# Side chains at the interface of a minibinder and an F-box protein

A loop phenylalanine of the target offers its ring to the first and third helices of a 65-residue minibinder. The target is an F-box domain-containing protein from Pooideae.

Target sequence: MGISPSSLRPPWSSRRAATKAAPPAATEGGGGTPVRLPLPHDVVFDILSWVPVKSACRFKSVCREWRALINDPAFVAAHKARAEPLLAIAADSCDEPSTLRLIDMDGHIIKVIKNSLPILRLVCSSPGNLMCVIGYALGIARVLNLATGEAAVIDLTSNFMGFGRAAPSGAYKIVCVSPGSTEILTVGDGVCWRQAQPLPSSSISYNSRPVVVRGVMYLILVSQLNGDSVICFDLESEEWKGGIRGPPSSERQRCDASLQELNGALCMLLPEVGNIYHGTMSIWLLIDSRKGVWIKVYSIPMDPSAYSLITPLRILGDNGKLLFHVTLSFDEFAVLQIYDPRHRTFTDAPKVLAGDNGGSISLCSLHLDSFLPANV

Starting binder: MSKLLKAAMRMKRIADAFKPDPYLNELRDRAEELIEEARERGGDDDVDLRVGVNMLFRRVYRYFF

Co-folded model of the target and the binder:
Amino acid sequence: MGISPSSLRPPWSSRRAATKAAPPAATEGGGGTPVRLPLPHDVVFDILSWVPVKSACRFKSVCREWRALINDPAFVAAHKARAEPLLAIAADSCDEPSTLRLIDMDGHIIKVIKNSLPILRLVCSSPGNLMCVIGYALGIARVLNLATGEAAVIDLTSNFMGFGRAAPSGAYKIVCVSPGSTEILTVGDGVCWRQAQPLPSSSISYNSRPVVVRGVMYLILVSQLNGDSVICFDLESEEWKGGIRGPPSSERQRCDASLQELNGALCMLLPEVGNIYHGTMSIWLLIDSRKGVWIKVYSIPMDPSAYSLITPLRILGDNGKLLFHVTLSFDEFAVLQIYDPRHRTFTDAPKVLAGDNGGSISLCSLHLDSFLPANV
Amino acid sequence: MSKLLKAAMRMKRIADAFKPDPYLNELRDRAEELIEEARERGGDDDVDLRVGVNMLFRRVYRYFF
Repeated sequence: MGISPSSLRPPWSSRRAATKAAPPAATEGGGGTPVRLPLPHDVVFDILSWVPVKSACRFKSVCREWRALINDPAFVAAHKARAEPLLAIAADSCDEPSTLRLIDMDGHIIKVIKNSLPILRLVCSSPGNLMCVIGYALGIARVLNLATGEAAVIDLTSNFMGFGRAAPSGAYKIVCVSPGSTEILTVGDGVCWRQAQPLPSSSISYNSRPVVVRGVMYLILVSQLNGDSVICFDLESEEWKGGIRGPPSSERQRCDASLQELNGALCMLLPEVGNIYHGTMSIWLLIDSRKGVWIKVYSIPMDPSAYSLITPLRILGDNGKLLFHVTLSFDEFAVLQIYDPRHRTFTDAPKVLAGDNGGSISLCSLHLDSFLPANV
Repeated sequence: MSKLLKAAMRMKRIADAFKPDPYLNELRDRAEELIEEARERGGDDDVDLRVGVNMLFRRVYRYFF
């Protein structure tokens, strides 16, 4: 049982016109003036809370009452709670500018954004509505507002970087990590990098990019004297917060481990030791960062000669099926697949692939707070 | 040209496109080793070469991804 398309349909796309055509009974409009019957505020609130973000933004220009309603933080929160995730997909083309497509879970193209450079990596803020687009251009990132298409161009100080939204301030930050240096940029504050304390003396894994979850950036530690496997950087305080224990693992496993954000939680992909023909990828979720408590949520059979890169994207519905992105070995093609843990089977995700077998993919959302006046 | 050789050469191109650092230099050196091995042995059915190229692919992409 996949994603329910009916949960994505706005109420305004149904039988609205028939009910609106009911004649106004006993209206007291003045003679010769147009009859305009205002809807109650709570009805307008409910109707508008279901419309797509793009439509809601256009509706700000309808009247002052709708603009005020749509800008109201309570409305923005209600609308955000109804949002469904989108997939941002970019074809991997080293030689050509690529388009970024936002696709719903049924495979419908919601938005197309032209990009001037070939795209290597997409990093969506979590939570948030900005996307960091990293191309093959040397050391340059674009922080893109998915709603408006506006972008900031940023010269990175290191390719080893994290991007996310600090909590509670909500500021978007890029953190670049290199030997002896940790540098932070607040998006919208020009091009001034701040220095933070350098990474504490530890060996980090470059086989896993930094991942930001709920305002904290995480890195894998390869060797650690006190048994910590993950180190944390708080985006709000701009400080290293020390380490946490990882899932039960050997140092050998951690050397090829990676981090990802999955359904709002940090997850770690740990390869299980096997021979070169057979292997298992374990996926662990961090459920208590203070105590370092992890649970294993998947054990996926994988043949290391058939797959080059596996990235979990989302746990689907109540069935526990996993949507993930797979780069097939040596062909430079990537596919979306669904793993069924109950039957231990893989299926293609044809509805999600309707637009392309993109080379780079990320989950994202379009939220109304992306359309508020912002520093981009 | 074999798929393994193409893949190893692509990984080297990506590593060469970015400012050097000690980790990228390691990846570049490994790519050169695999390119030499692929030219000498040539087959896409060589399991050790496939595993090596596949691991290089993951390391390069994860560094940037």

All structures and outcomes here are computed rather than measured, so real binding may differ. Each mutant is made from the running best, initially the starting binder, and compared with it.

## 1. F64L

Binder F64, at the end of helix 3, rests on target L120, and its backbone hydrogen-bonds to target R121. What does leucine do here?

Result: The modelled interaction gets much stronger, and F64L is carried forward. Leucine only grazes target R121 and N159, but binder K19 and D21 gain hydrogen bonds to N159, and binder F18 reaches target I134. Removing the bulky ring may let the binder's loop settle against the target.

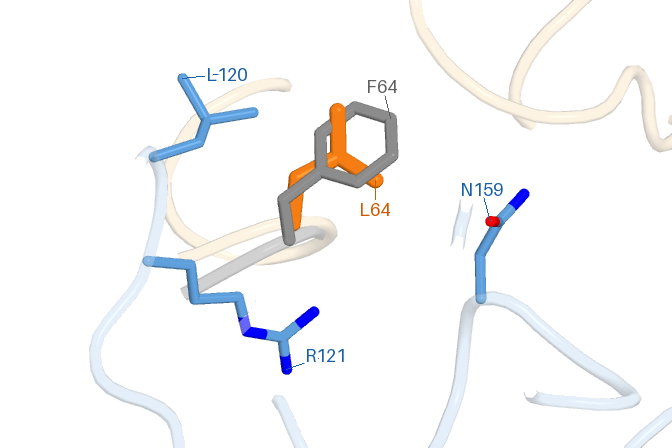
F64L near target L120, R121 and N159, with the old side chain gray, the new one orange and target residues blue. Throughout, dashed lines are the polar contacts of just the one model drawn; some don't hold up in repeat predictions, and the text doesn't count them.

## 2. Y63I

In helix 3, binder Y63 lies against target N159, F160 and Y206. How does isoleucine compare?

Result: This mutant ranks far lower and is set aside. It cannot be placed reliably on the target, so its contacts are unknown. A short, branched side chain probably cannot span the aromatic patch that tyrosine covers.

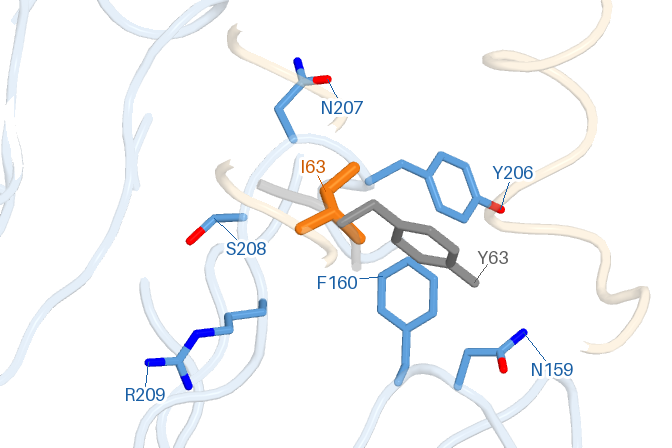
Y63I with target N159, F160 and Y206.

## 3. R58S

Binder R58, in helix 3, hydrogen-bonds to the backbone of target Y307 and S308. What follows from a change to serine?

Result: The replacement is predicted to be deleterious and is dropped. Serine merely brushes target S308 and L309, although helix 3 gains contacts with target S305. Serine seems too short to supply arginine's hydrogen bonds.

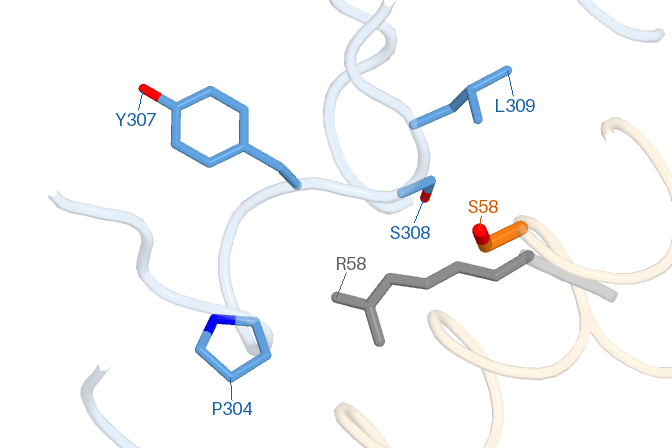
R58S with target Y307, S308 and L309.

## 4. Y23Q

Binder Y23, in helix 2, leans on target Y206 and hydrogen-bonds to target N207. How does glutamine fare?

Result: The mutant is expected to be a weaker binder, so tyrosine stays. Glutamine still meets Y206 but loses the bond to N207, and its flexible amide is probably a poorer partner for an aromatic ring.

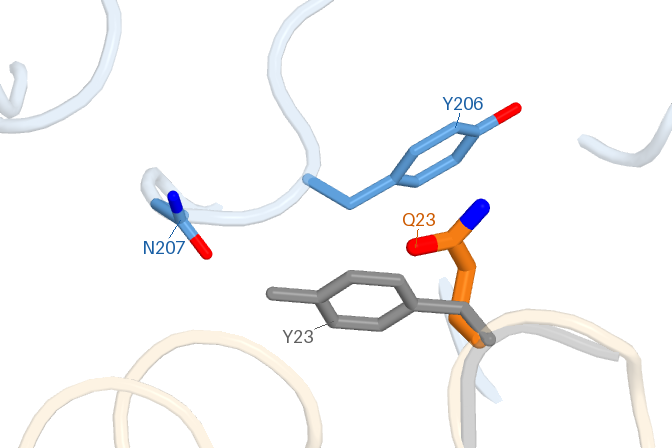
Y23Q beside target Y206 and N207.

## 5. F18Y, Y63R and L64A

Binder loop residue F18 contacts target L120, I134 and N159. In helix 3, binder Y63 covers target N159, F160 and Y206, while binder L64 skims target R121 and N159. What if they become tyrosine, arginine and alanine, respectively?

Result: The modelled interaction gets weaker, and none is kept. Y18 lies on target L138, R63 retains only Y206, and A64 has no lasting contact. The binder loop also loses its hydrogen bonds to N159. Looser contact around N159 may be responsible, but no single replacement can be blamed.

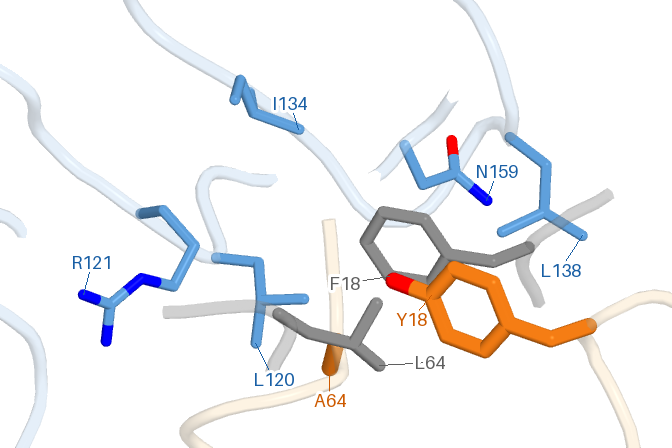
F18Y and L64A with target L120, R121, I134, L138 and N159.

## 6. D21N

Binder D21, in the loop after helix 1, hydrogen-bonds to target N159. What happens with its uncharged counterpart, asparagine?

Result: The mutant ranks lower, and aspartate remains. N21 finds no stable partner, the binder shifts, and its F18 leaves target L120 and I134 for A137. The carboxylate is plausibly the better acceptor for N159, helping to hold the loop in place.

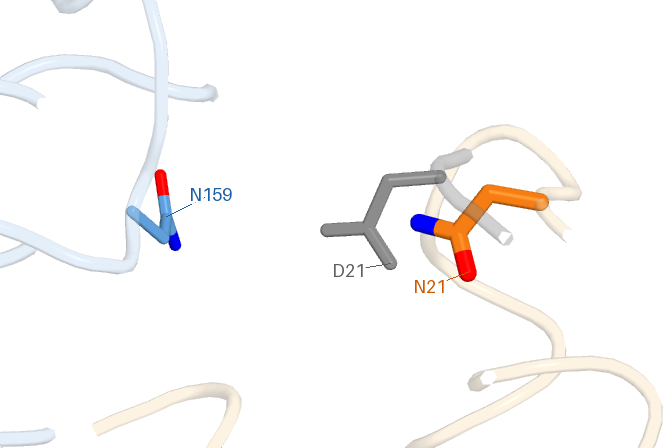
D21N beside target N159.

## 7. F57E

Binder F57, in helix 3, sits against target S308 and T327. What is the effect of glutamate?

Result: F57E is predicted to be beneficial and joins the running best. Glutamate contacts target S308, S329 and F330 and hydrogen-bonds to the backbone of F330, the loop phenylalanine. Binder R62 also gains a salt bridge to target D256. This serine-lined spot, with its accessible backbone, appears to suit a hydrogen-bond acceptor better than a nonpolar ring.

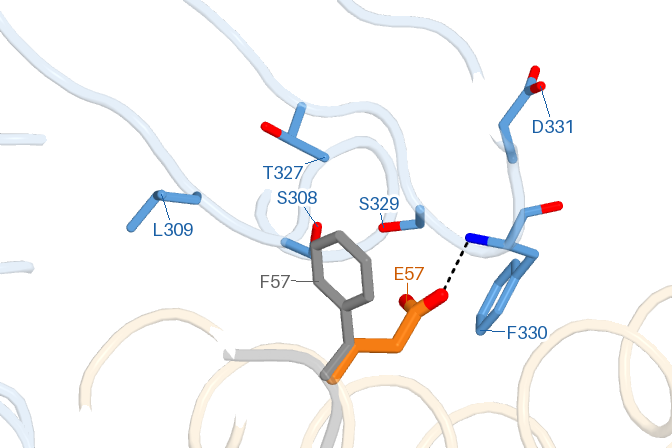
F57E among target S308, T327, S329 and F330.

## 8. R13F

In helix 1, binder R13 hydrogen-bonds to target N357. How does phenylalanine compare?

Result: The replacement is predicted to be neutral and is not adopted. F13 makes no persistent contact, which suggests that the lost bond contributes little.

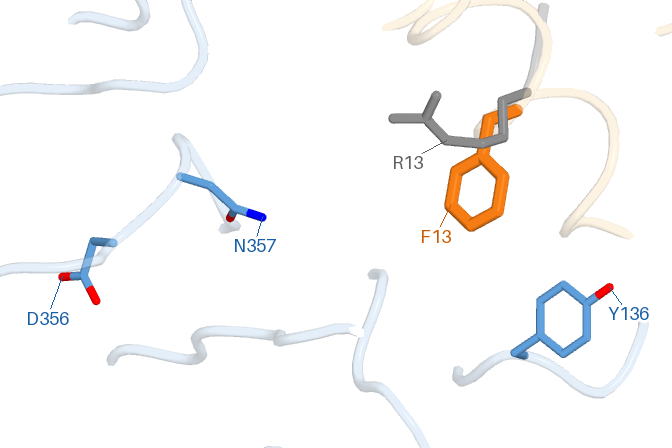
R13F with target Y136, D356 and N357.

## 9. F65R

The binder's terminal F65 touches target L120, and its backbone hydrogen-bonds to target R209. What does arginine do here?

Result: The mutant ranks about the same, leaving the running best unchanged. Arginine keeps the R209 bond, forms a salt bridge with target D92 and bonds to the backbone of target G358. Losses elsewhere may offset these gains: binder A17, K19 and Y23 give up polar links to target L138, D155 and N207, respectively.

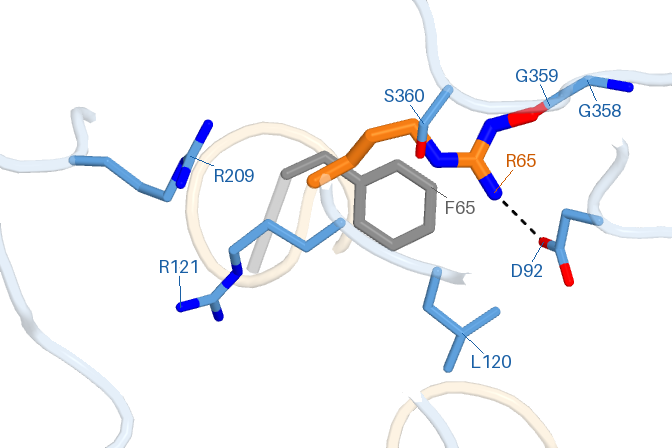
F65R with target D92, L120, R209 and G358.

## 10. V51L

Binder V51, in helix 3, makes glancing contact with target I276. What changes with the longer leucine?

Result: The modelled interaction holds level, and valine stays. Leucine has no consistent target contact, so this position probably lies at the fringe of the interface.

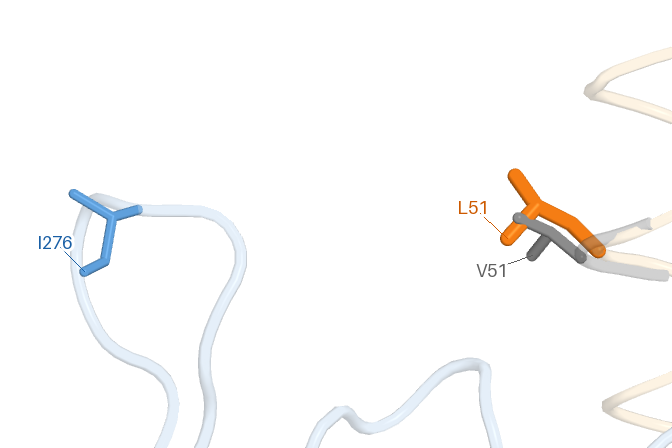
V51L near target I276.

## 11. I14H

Binder I14, in helix 1, only just reaches target N357. How does histidine fare?

Result: This replacement is predicted to be neutral and is left out. Histidine meets target L120 and hydrogen-bonds to target Y136. These added contacts do not explain the unchanged ranking.

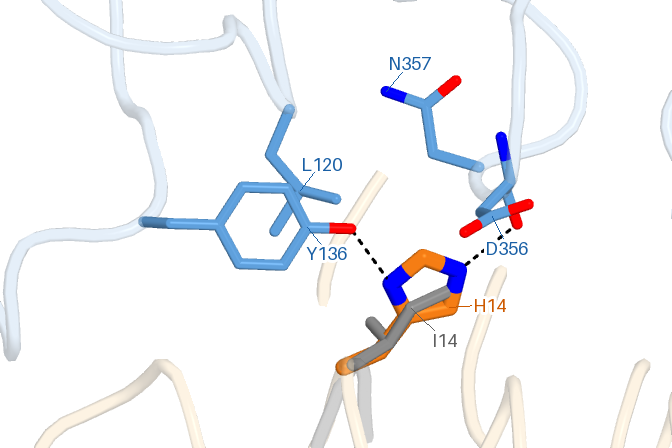
I14H with target L120, Y136 and N357.

## 12. F18A, R58K and F65R

Binder loop residue F18 touches target L120, I134 and N159. Binder R58, in helix 3, pairs with target D256, bonds to the P304 backbone and lies along Y307 and S308. The binder's terminal F65 contacts target L120 and R209. What do alanine, lysine and arginine do together?

Result: The mutant is expected to be a stronger binder and becomes the running best. A18 makes only light contact. K58 loses the D256 salt bridge but keeps the other contacts. R65 forms a salt bridge with target D92 and hydrogen-bonds to target Y136 and the L120 backbone. Elsewhere, binder R10 pairs with target E332.

F65R alone is neutral, so the gain involves at least one of its companions. Alanine may leave room for arginine near L120, but their contributions are not separated.

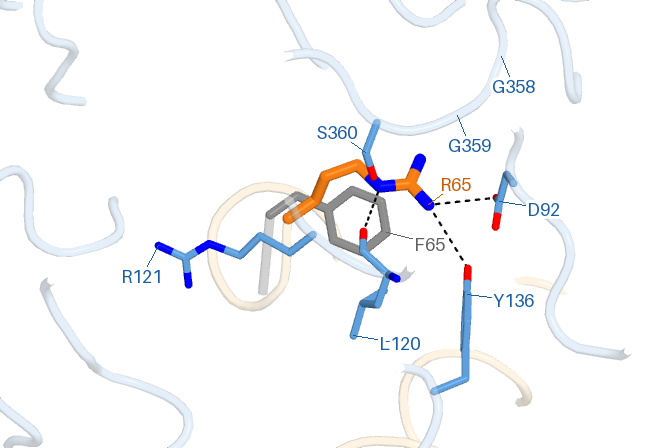
F65R with target D92, L120, Y136 and G359.

## 13. R10Y, A17F and R65Q

In helix 1, binder R10 pairs with target E332 and bonds to the D331 backbone, while binder A17 touches target Y136 and bonds backbone to backbone with A137 and L138. The binder's terminal R65 engages target D92, L120 and Y136. What follows from tyrosine, phenylalanine and glutamine at these positions?

Result: The mutant ranks far lower and is discarded, with no dependable bound structure to inspect. Lost charge pairing or crowding at position 17 could each contribute.

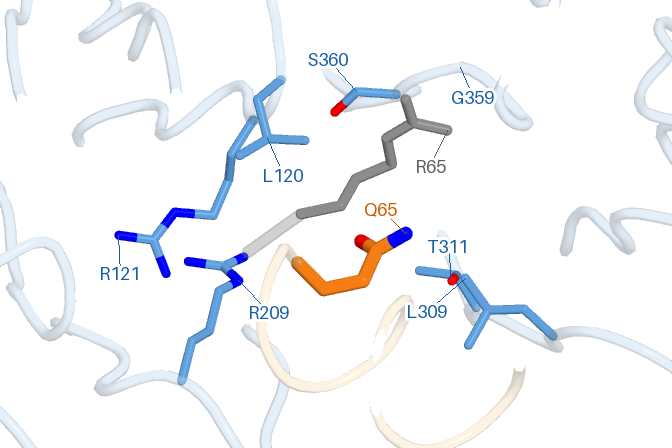
R65Q with target L120, R121, L309 and G359.

## 14. Y23F, V53L and K58L

Binder Y23, in helix 2, rests on target Y206. In helix 3, binder V53 meets target F330, and binder K58 bonds to the backbone of target P304 while lying along Y307 and S308. How do phenylalanine and two leucines compare?

Result: The modelled interaction gets much weaker, and the running best stands. F23 and L53 keep the same partners, while L58 loses the backbone bond and moves to target I276 and L309. Binder N54 also loses its bond to the target Y307 backbone. Losing a long hydrogen-bond donor at position 58 is a plausible cause, consistent with R58S, though K58L is not tested alone.

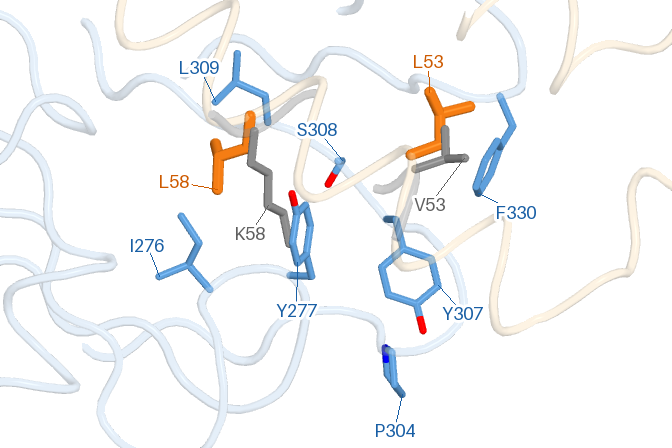
K58L and V53L with target I276, P304, Y307, L309 and F330.

## What this target wants from a binder

The overall best is mutant 12, which carries F18A, F57E, R58K, F64L and F65R and ranks far higher than the start.

Final binder: MSKLLKAAMRMKRIADAAKPDPYLNELRDRAEELIEEARERGGDDDVDLRVGVNMLEKRVYRYLR

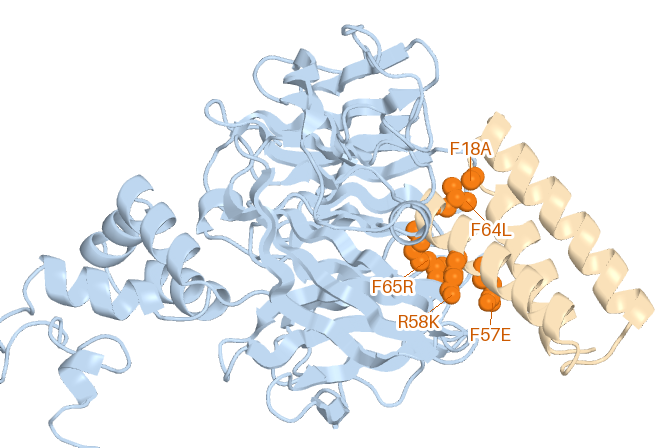
The final complex, with the target pale blue, the binder pale orange and side chains that differ from the start as orange spheres.

The predictions favor an interface carried largely by binder helix 3: glutamate at 57 for the target F330 backbone, a long, positive donor at 58 for the backbone around target P304 and Y307, tyrosine at 63 against target F160 and Y206, and leucine over phenylalanine at 64. Arginine at 65 reaches target D92, but shows a predicted gain only together with A18 and K58.

They also favor aspartate at binder position 21 for target N159 and tyrosine at 23 for target Y206. In the final model, binder K3, L4, A7, R50, V53 and N54 surround target F330, and binder R10 and A17 add polar links, though none of these is varied alone. The replacements tried at 13, 14 and 51 make little difference.

The predictions argue against a short or nonpolar side chain at 58, removing the ring at 23 or 63, neutralizing D21, and combining R10Y, A17F and R65Q.